F47 is the residue to look at first on this target. It is a bulky aromatic on a strand, followed directly by the charged run R48, D49, R50 and E51, with a P44-G45 loop just before it. Around it lie Y38, T40 and H42, and further along a more polar patch with S3, H4, Y5, S14 and Q16. So a binder here has to cope with grease and charge side by side.

The target is a HEPN domain-containing protein from Oxalobacteraceae, possibly just one domain of it. The binder is a nanobody. Everything below about structure or binding is a structure prediction model's plausible guess; nothing was measured.

Target: MQSHYETYKGWSVSVQVSAHLSCIDIDRELPDYMPRVYVTEHFPGGFRDREVIDGHSYPTTEACIAHGLQTAREYIDRQTGEKKPTKH

Starting nanobody: QVQLQESGGGLVQAGGSLRLSCAASGYTVSNKAMGWYRQAPGKEREFVAAILRFGFTHYADSVKGRFTISRDNAKNTVYLQMNSLKPEDTAVYYCAADEGVNSDKTYWGQGTQVTVSS

Numbering runs straight along each chain, not by an antibody scheme. Both chains have an F47, so I say whose is meant. In the starting model, the binder's framework Y37 and W108 covered the target's 43-47 stretch, CDR2 lay over the polar patch and Y38, and CDR3 faced the charged run. Each step below was tested against the incumbent, the best design up to then.

## Step 1: A33L

A33 sits in CDR1, and its small side chain only grazed the target's F47. The swap put leucine there. As a result of A33L, predicted affinity increased by a large margin, and the new design became the incumbent. L33 was modelled packing on T40, F47 and D49 of the target. The likely reason is size: leucine offers far more greasy surface to the target's F47 than alanine can.

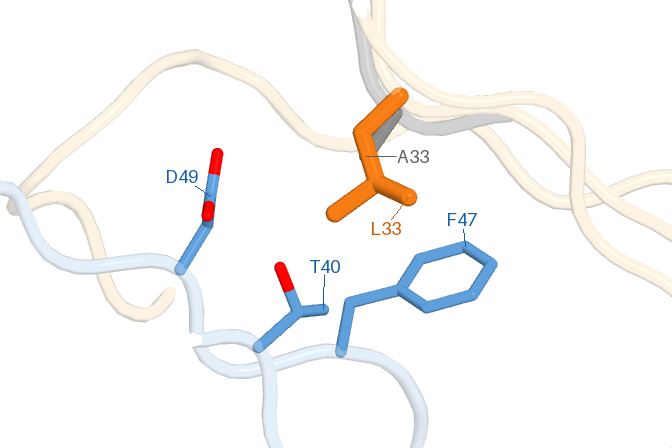
Close-up of A33L with target residues T40, F47 and D49; old side chain gray, new one orange, target residues blue. Throughout, dashed lines are the polar contacts of just the one model drawn; the text follows the consensus of the predictions, so the two can differ.

## Step 2: D98S

D98, in CDR3, packed on the target's F47 but also sat close to D49, another negative charge. The swap made it serine. With D98S made, binding was predicted to be better, a plain gain, and the design carrying it took over as incumbent. S98 made only marginal contact with F47 and D49, so the gain probably came from removing the clash of like charges, not from new packing.

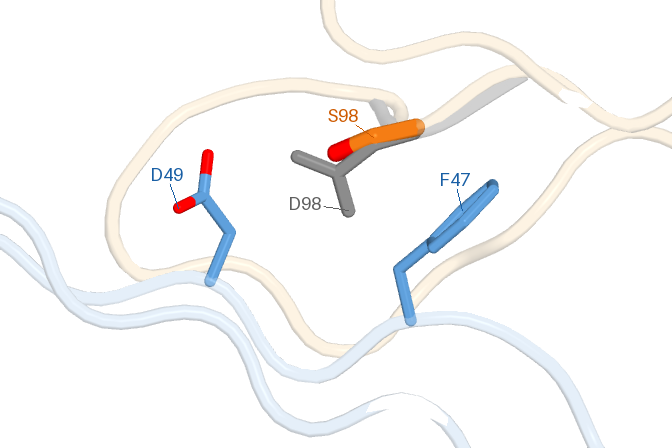
Close-up of D98S with target residues F47 and D49.

## Step 3: R53L

R53, in CDR2, packed on the target's Y38 and formed a salt bridge with D49. Leucine can do the first job but not the second. The thing to know about R53L is that it was predicted to leave the strength of the interaction about where it was, so the incumbent stayed. L53 kept the Y38 contact and lost the salt bridge. Perhaps leucine's greasier character made up for the missing charge pair.

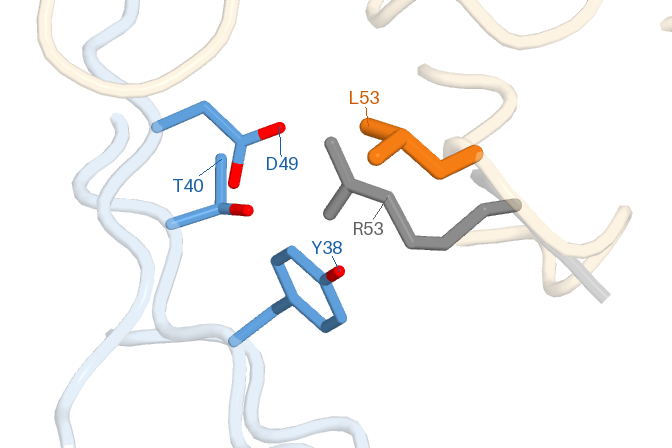
Close-up of R53L with target residues Y38, T40 and D49.

## Step 4: F54H

F54, also in CDR2, packed on S3, S14, Q16 and Y38 of the target. The swap kept a ring but made it smaller and more polar. Once F54H was in the sequence, affinity was predicted to be lower, and the incumbent was kept. H54 held on to Q16 and Y38 but lost S3 and S14, while the neighboring F56 lost H4. A more polar side chain probably gets less out of packing here.

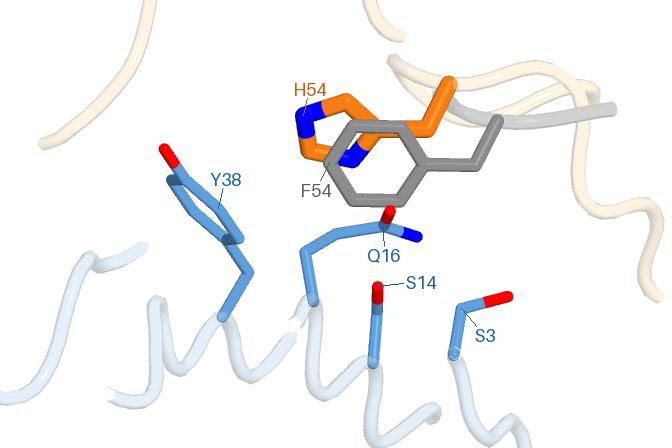
Close-up of F54H with target residues S3, S14, Q16 and Y38.

## Step 5: D104I

D104, in CDR3, formed salt bridges with the target's R48 and R50. Isoleucine carries no charge. Incorporating D104I was predicted to reduce affinity, so the incumbent stood. I104 packed on R48, but both salt bridges were gone, and T106 also lost its hydrogen bond to the backbone of the target's F47. The simplest reading is that two arginines want a negative partner, which a greasy side chain can't be.

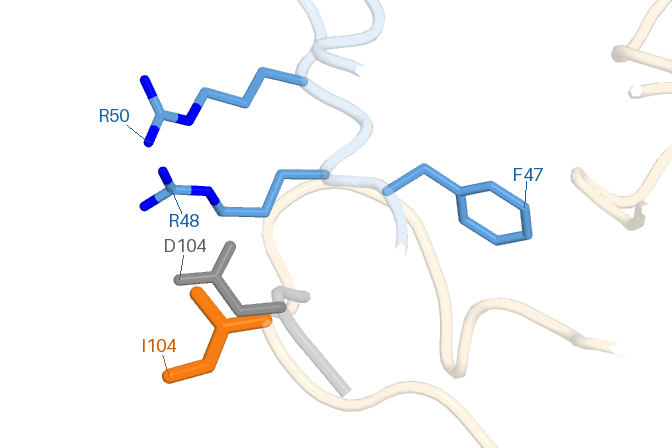
Close-up of D104I with target residues F47, R48 and R50.

## Step 6: N102S with D104E

This step made two CDR3 swaps at once. N102 shared a backbone-to-backbone hydrogen bond with D49, and its side chain bonded to the backbone of E51. D104 had its salt bridges to R48 and R50. As a result of N102S and D104E together, predicted affinity decreased, and the incumbent remained. E104 kept both salt bridges and S102 kept the backbone bond, but the side-chain bond to E51 disappeared. That loss may explain the drop, though the longer acid could also have contributed; the pair can't be separated.

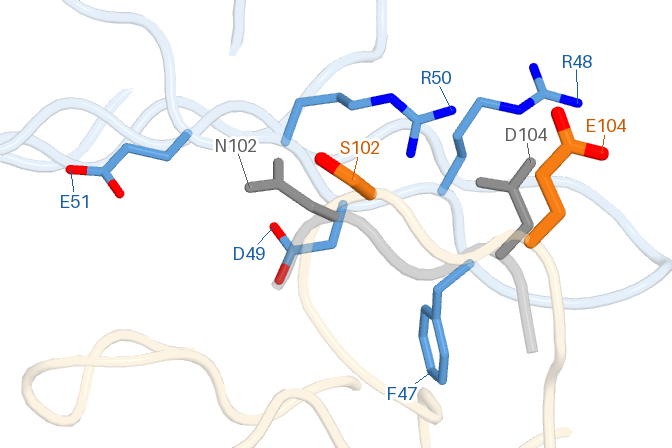
Close-up of N102S and D104E with target residues F47, R48, D49, R50 and E51.

## Step 7: T106L

T106, near the end of CDR3, packed on G46 and hydrogen-bonded to the backbone of the target's F47. Leucine gives up that bond for more grease. With T106L made, binding was predicted to be comparable, and the incumbent didn't change. L106 packed on both G46 and F47. The added packing probably about paid for the lost hydrogen bond.

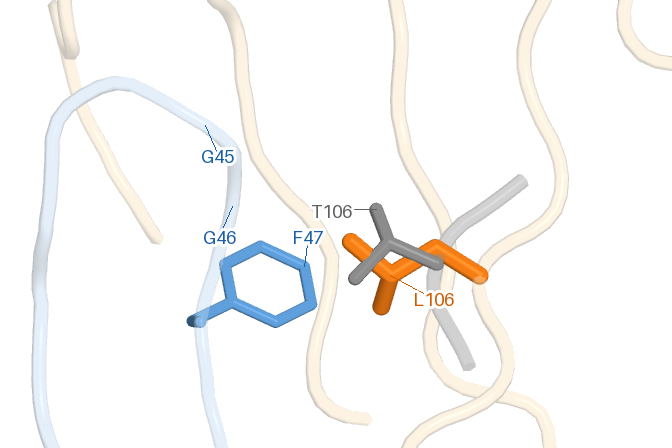
Close-up of T106L with target residues G45, G46 and F47.

## Step 8: F54L

Back to F54, with its contacts to S3, S14, Q16 and Y38. This time the replacement was greasy but not aromatic. The thing to know about F54L is that it was predicted to leave binding about the same, so the incumbent held. L54 kept S14, Q16 and Y38 and let go only of S3. Compared with histidine at this position, the result suggests that greasiness matters more than having a ring.

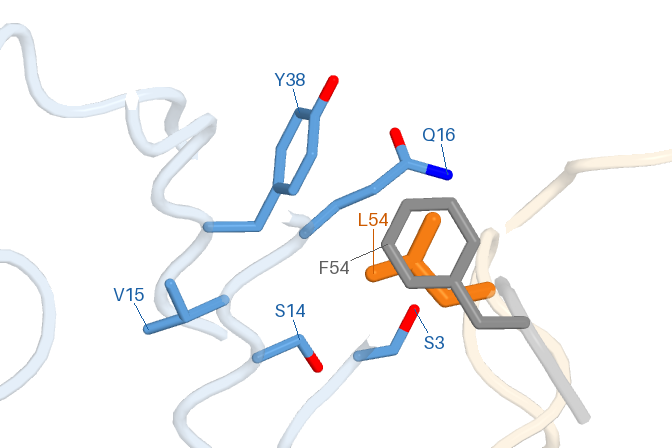
Close-up of F54L with target residues S3, S14, V15, Q16 and Y38.

## Step 9: L33T

L33, the CDR1 leucine now in the incumbent, packed on T40, F47 and D49. Threonine is smaller and partly polar. Once L33T was in the sequence, affinity was predicted to be roughly unchanged, and the incumbent stayed put. T33 still packed on the target's F47 and gained a hydrogen bond to D49, while L52 picked up contacts with T40 and Y5. The new polar contact likely offset the smaller greasy surface.

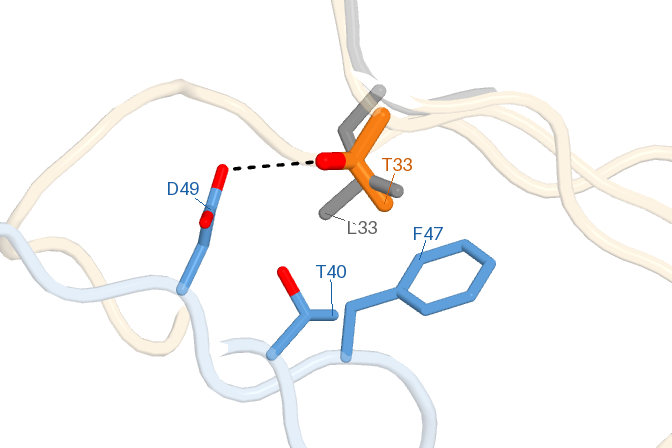
Close-up of L33T with target residues T40, F47 and D49.

## Step 10: L33S with S103G

Two swaps again: L33, with the contacts just described, became serine, and S103 in CDR3, which only brushed D49, R50 and the target's F47, became glycine. Incorporating both was predicted to reduce affinity, so neither was carried forward. S33 packed on F47 and hydrogen-bonded to D49, much as threonine had, and G103's backbone bonded to R50. Elsewhere, R53 lost its salt bridge with D49 and V101 lost R50. Those losses fit the drop, but not which swap caused it.

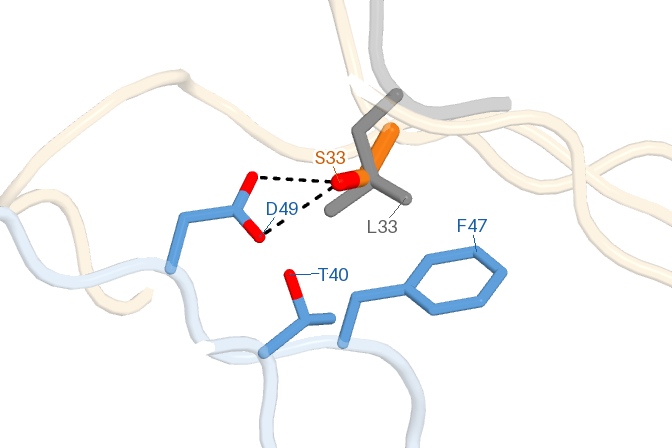
Close-up of L33S with target residues T40, F47 and D49.

## Step 11: L33R

The same leucine was swapped for arginine, which is long and positively charged. As a result of L33R, predicted affinity decreased drastically, and the incumbent stayed. The model could not place R33 with any confidence, so there are no contacts to interpret. A plausible guess is that a big charged side chain suits this greasy spot badly, even with D49 nearby.

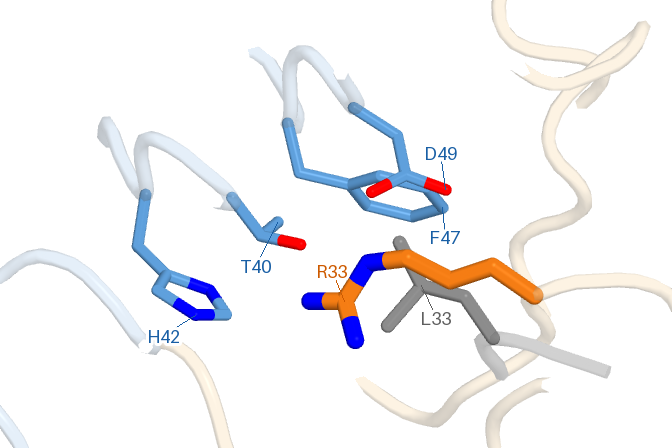
Close-up of L33R with target residues T40, H42, F47 and D49.

## Step 12: F54L with T106L

This step combined two swaps already seen singly: F54, on S3, S14, Q16 and Y38, and T106, on G46 and the backbone of the target's F47, both became leucine. With the two made together, binding was predicted to be better, and the double swap became the incumbent. L54 and L106 made the same contacts as before. In addition, L33 reached R48, and L52 reached Y5 and T40. Each swap alone had looked neutral, so the gain belongs to the pair; better packing by their neighbors may be why.

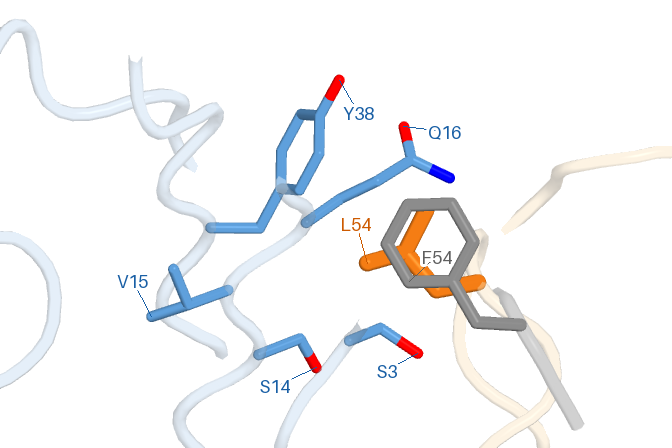
Close-up of F54L with target residues S3, S14, V15, Q16 and Y38.

## Step 13: F56L

F56, in CDR2, packed on S3, H4, Y5 and S14. The swap traded its ring for leucine. The thing to know about F56L is that it was predicted to weaken the interaction severely, so the incumbent stayed. L56 touched only Y5, and L52, L54 and V101 each lost a contact too. Leucine is probably too small to span this patch.

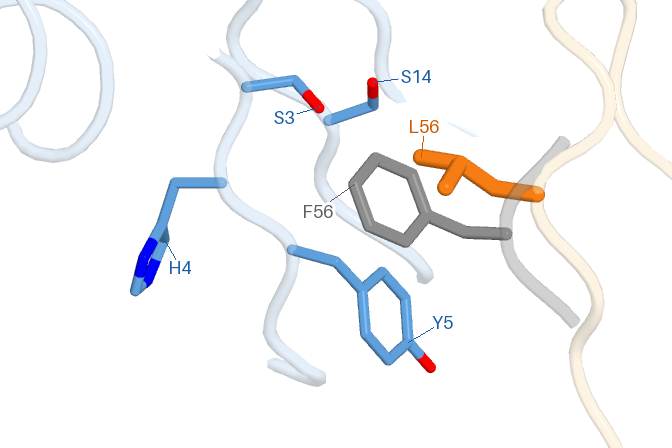
Close-up of F56L with target residues S3, H4, Y5 and S14.

## Step 14: L52E with R53P

Two CDR2 neighbors changed together. L52 packed on Y5 and T40; R53 packed on Y38 and paired with D49. Once L52E and R53P were in the sequence, affinity was predicted to be far lower, and the incumbent was retained. E52 hydrogen-bonded to S12 but lost its packing, and P53 hardly met D49. Swapping grease for charge at 52 and losing the salt bridge at 53 could both have hurt; their shares are unknown.

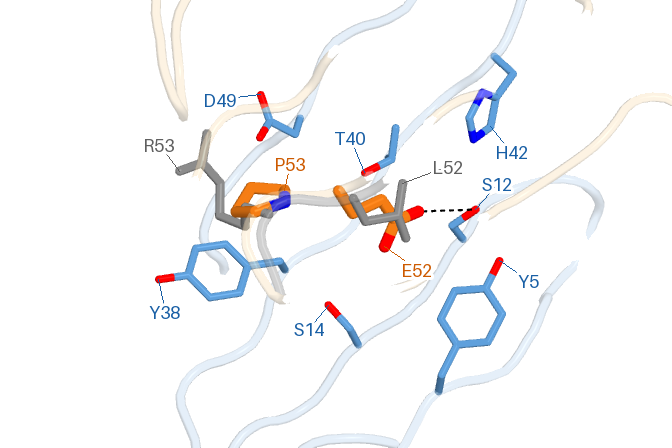
Close-up of L52E and R53P with target residues Y5, S12, S14, Y38, T40, H42 and D49.

## Step 15: N102D

N102 still had its backbone pairing with D49, its packing on R50 and its side-chain bond to the backbone of E51. Aspartate is nearly the same size but negative. Incorporating N102D was predicted not to alter affinity noticeably, so the incumbent stayed. D102 kept all three contacts. The similar size and shape probably explain that.

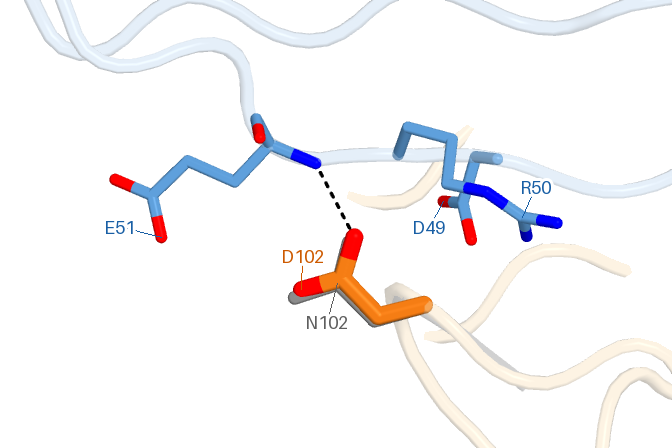
Close-up of N102D with target residues D49, R50 and E51.

## Step 16: F56Y

F56, on S3, H4, Y5 and S14, became tyrosine, which keeps the ring and adds a hydroxyl. As a result of F56Y, predicted affinity held about level, and the incumbent was not replaced. Y56 kept every packing contact and added hydrogen bonds to S3 and to the backbone of H4. Why those bonds brought no predicted gain isn't clear from the contacts.

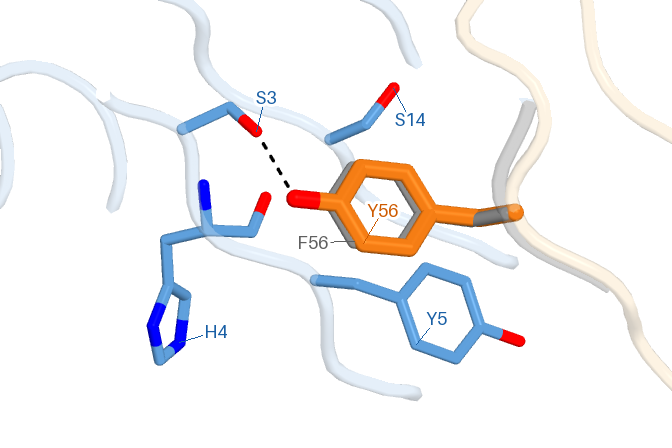
Close-up of F56Y with target residues S3, H4, Y5 and S14.

## Where it ended up

The best design was the one from step 12, carrying A33L, D98S, F54L and T106L. It was predicted to bind far better than the starting nanobody.

Final nanobody: QVQLQESGGGLVQAGGSLRLSCAASGYTVSNKLMGWYRQAPGKEREFVAAILRLGFTHYADSVKGRFTISRDNAKNTVYLQMNSLKPEDTAVYYCAASEGVNSDKLYWGQGTQVTVSS

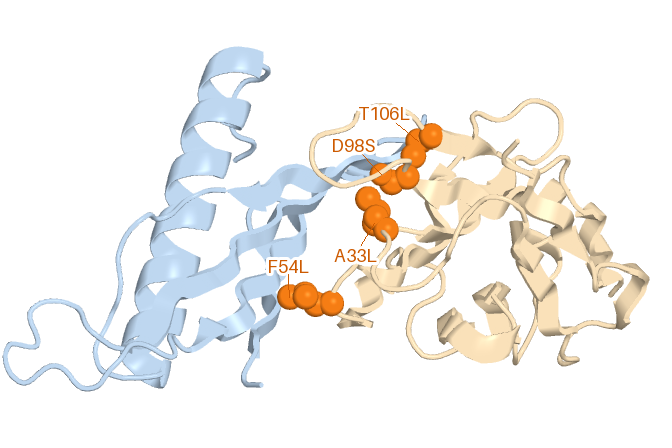
The whole final complex, target pale blue and binder pale orange, with the side chains that differ from the start as orange spheres.

## What this target wants from a binder

Around the target's F47, the predictions favor a mid-sized, uncharged side chain at position 33: leucine and threonine came out level, alanine was much poorer and arginine worse still. Serine is uncertain, since it was only tried alongside S103G. At 98, avoid a negative charge next to D49. At 106, threonine and leucine were level, with leucine paying off only alongside F54L.

Over the polar patch, position 56 needs an aromatic: phenylalanine or tyrosine, not leucine. Position 54 wants grease, with or without a ring, and histidine fell short. Position 53 tolerated arginine or leucine. Glutamate at 52 and proline at 53 look risky, but they were only tested together.

Facing R48 and R50, keep a negative charge at 104. Aspartate is the safe choice; glutamate was only tried with N102S, so its own effect is open. At 102, asparagine and aspartate both kept the bond to the backbone of E51, and serine, in that same pair, did not.

The framework contacts from Y37, F47 and W108 of the binder were never varied, so how much they matter remains untested.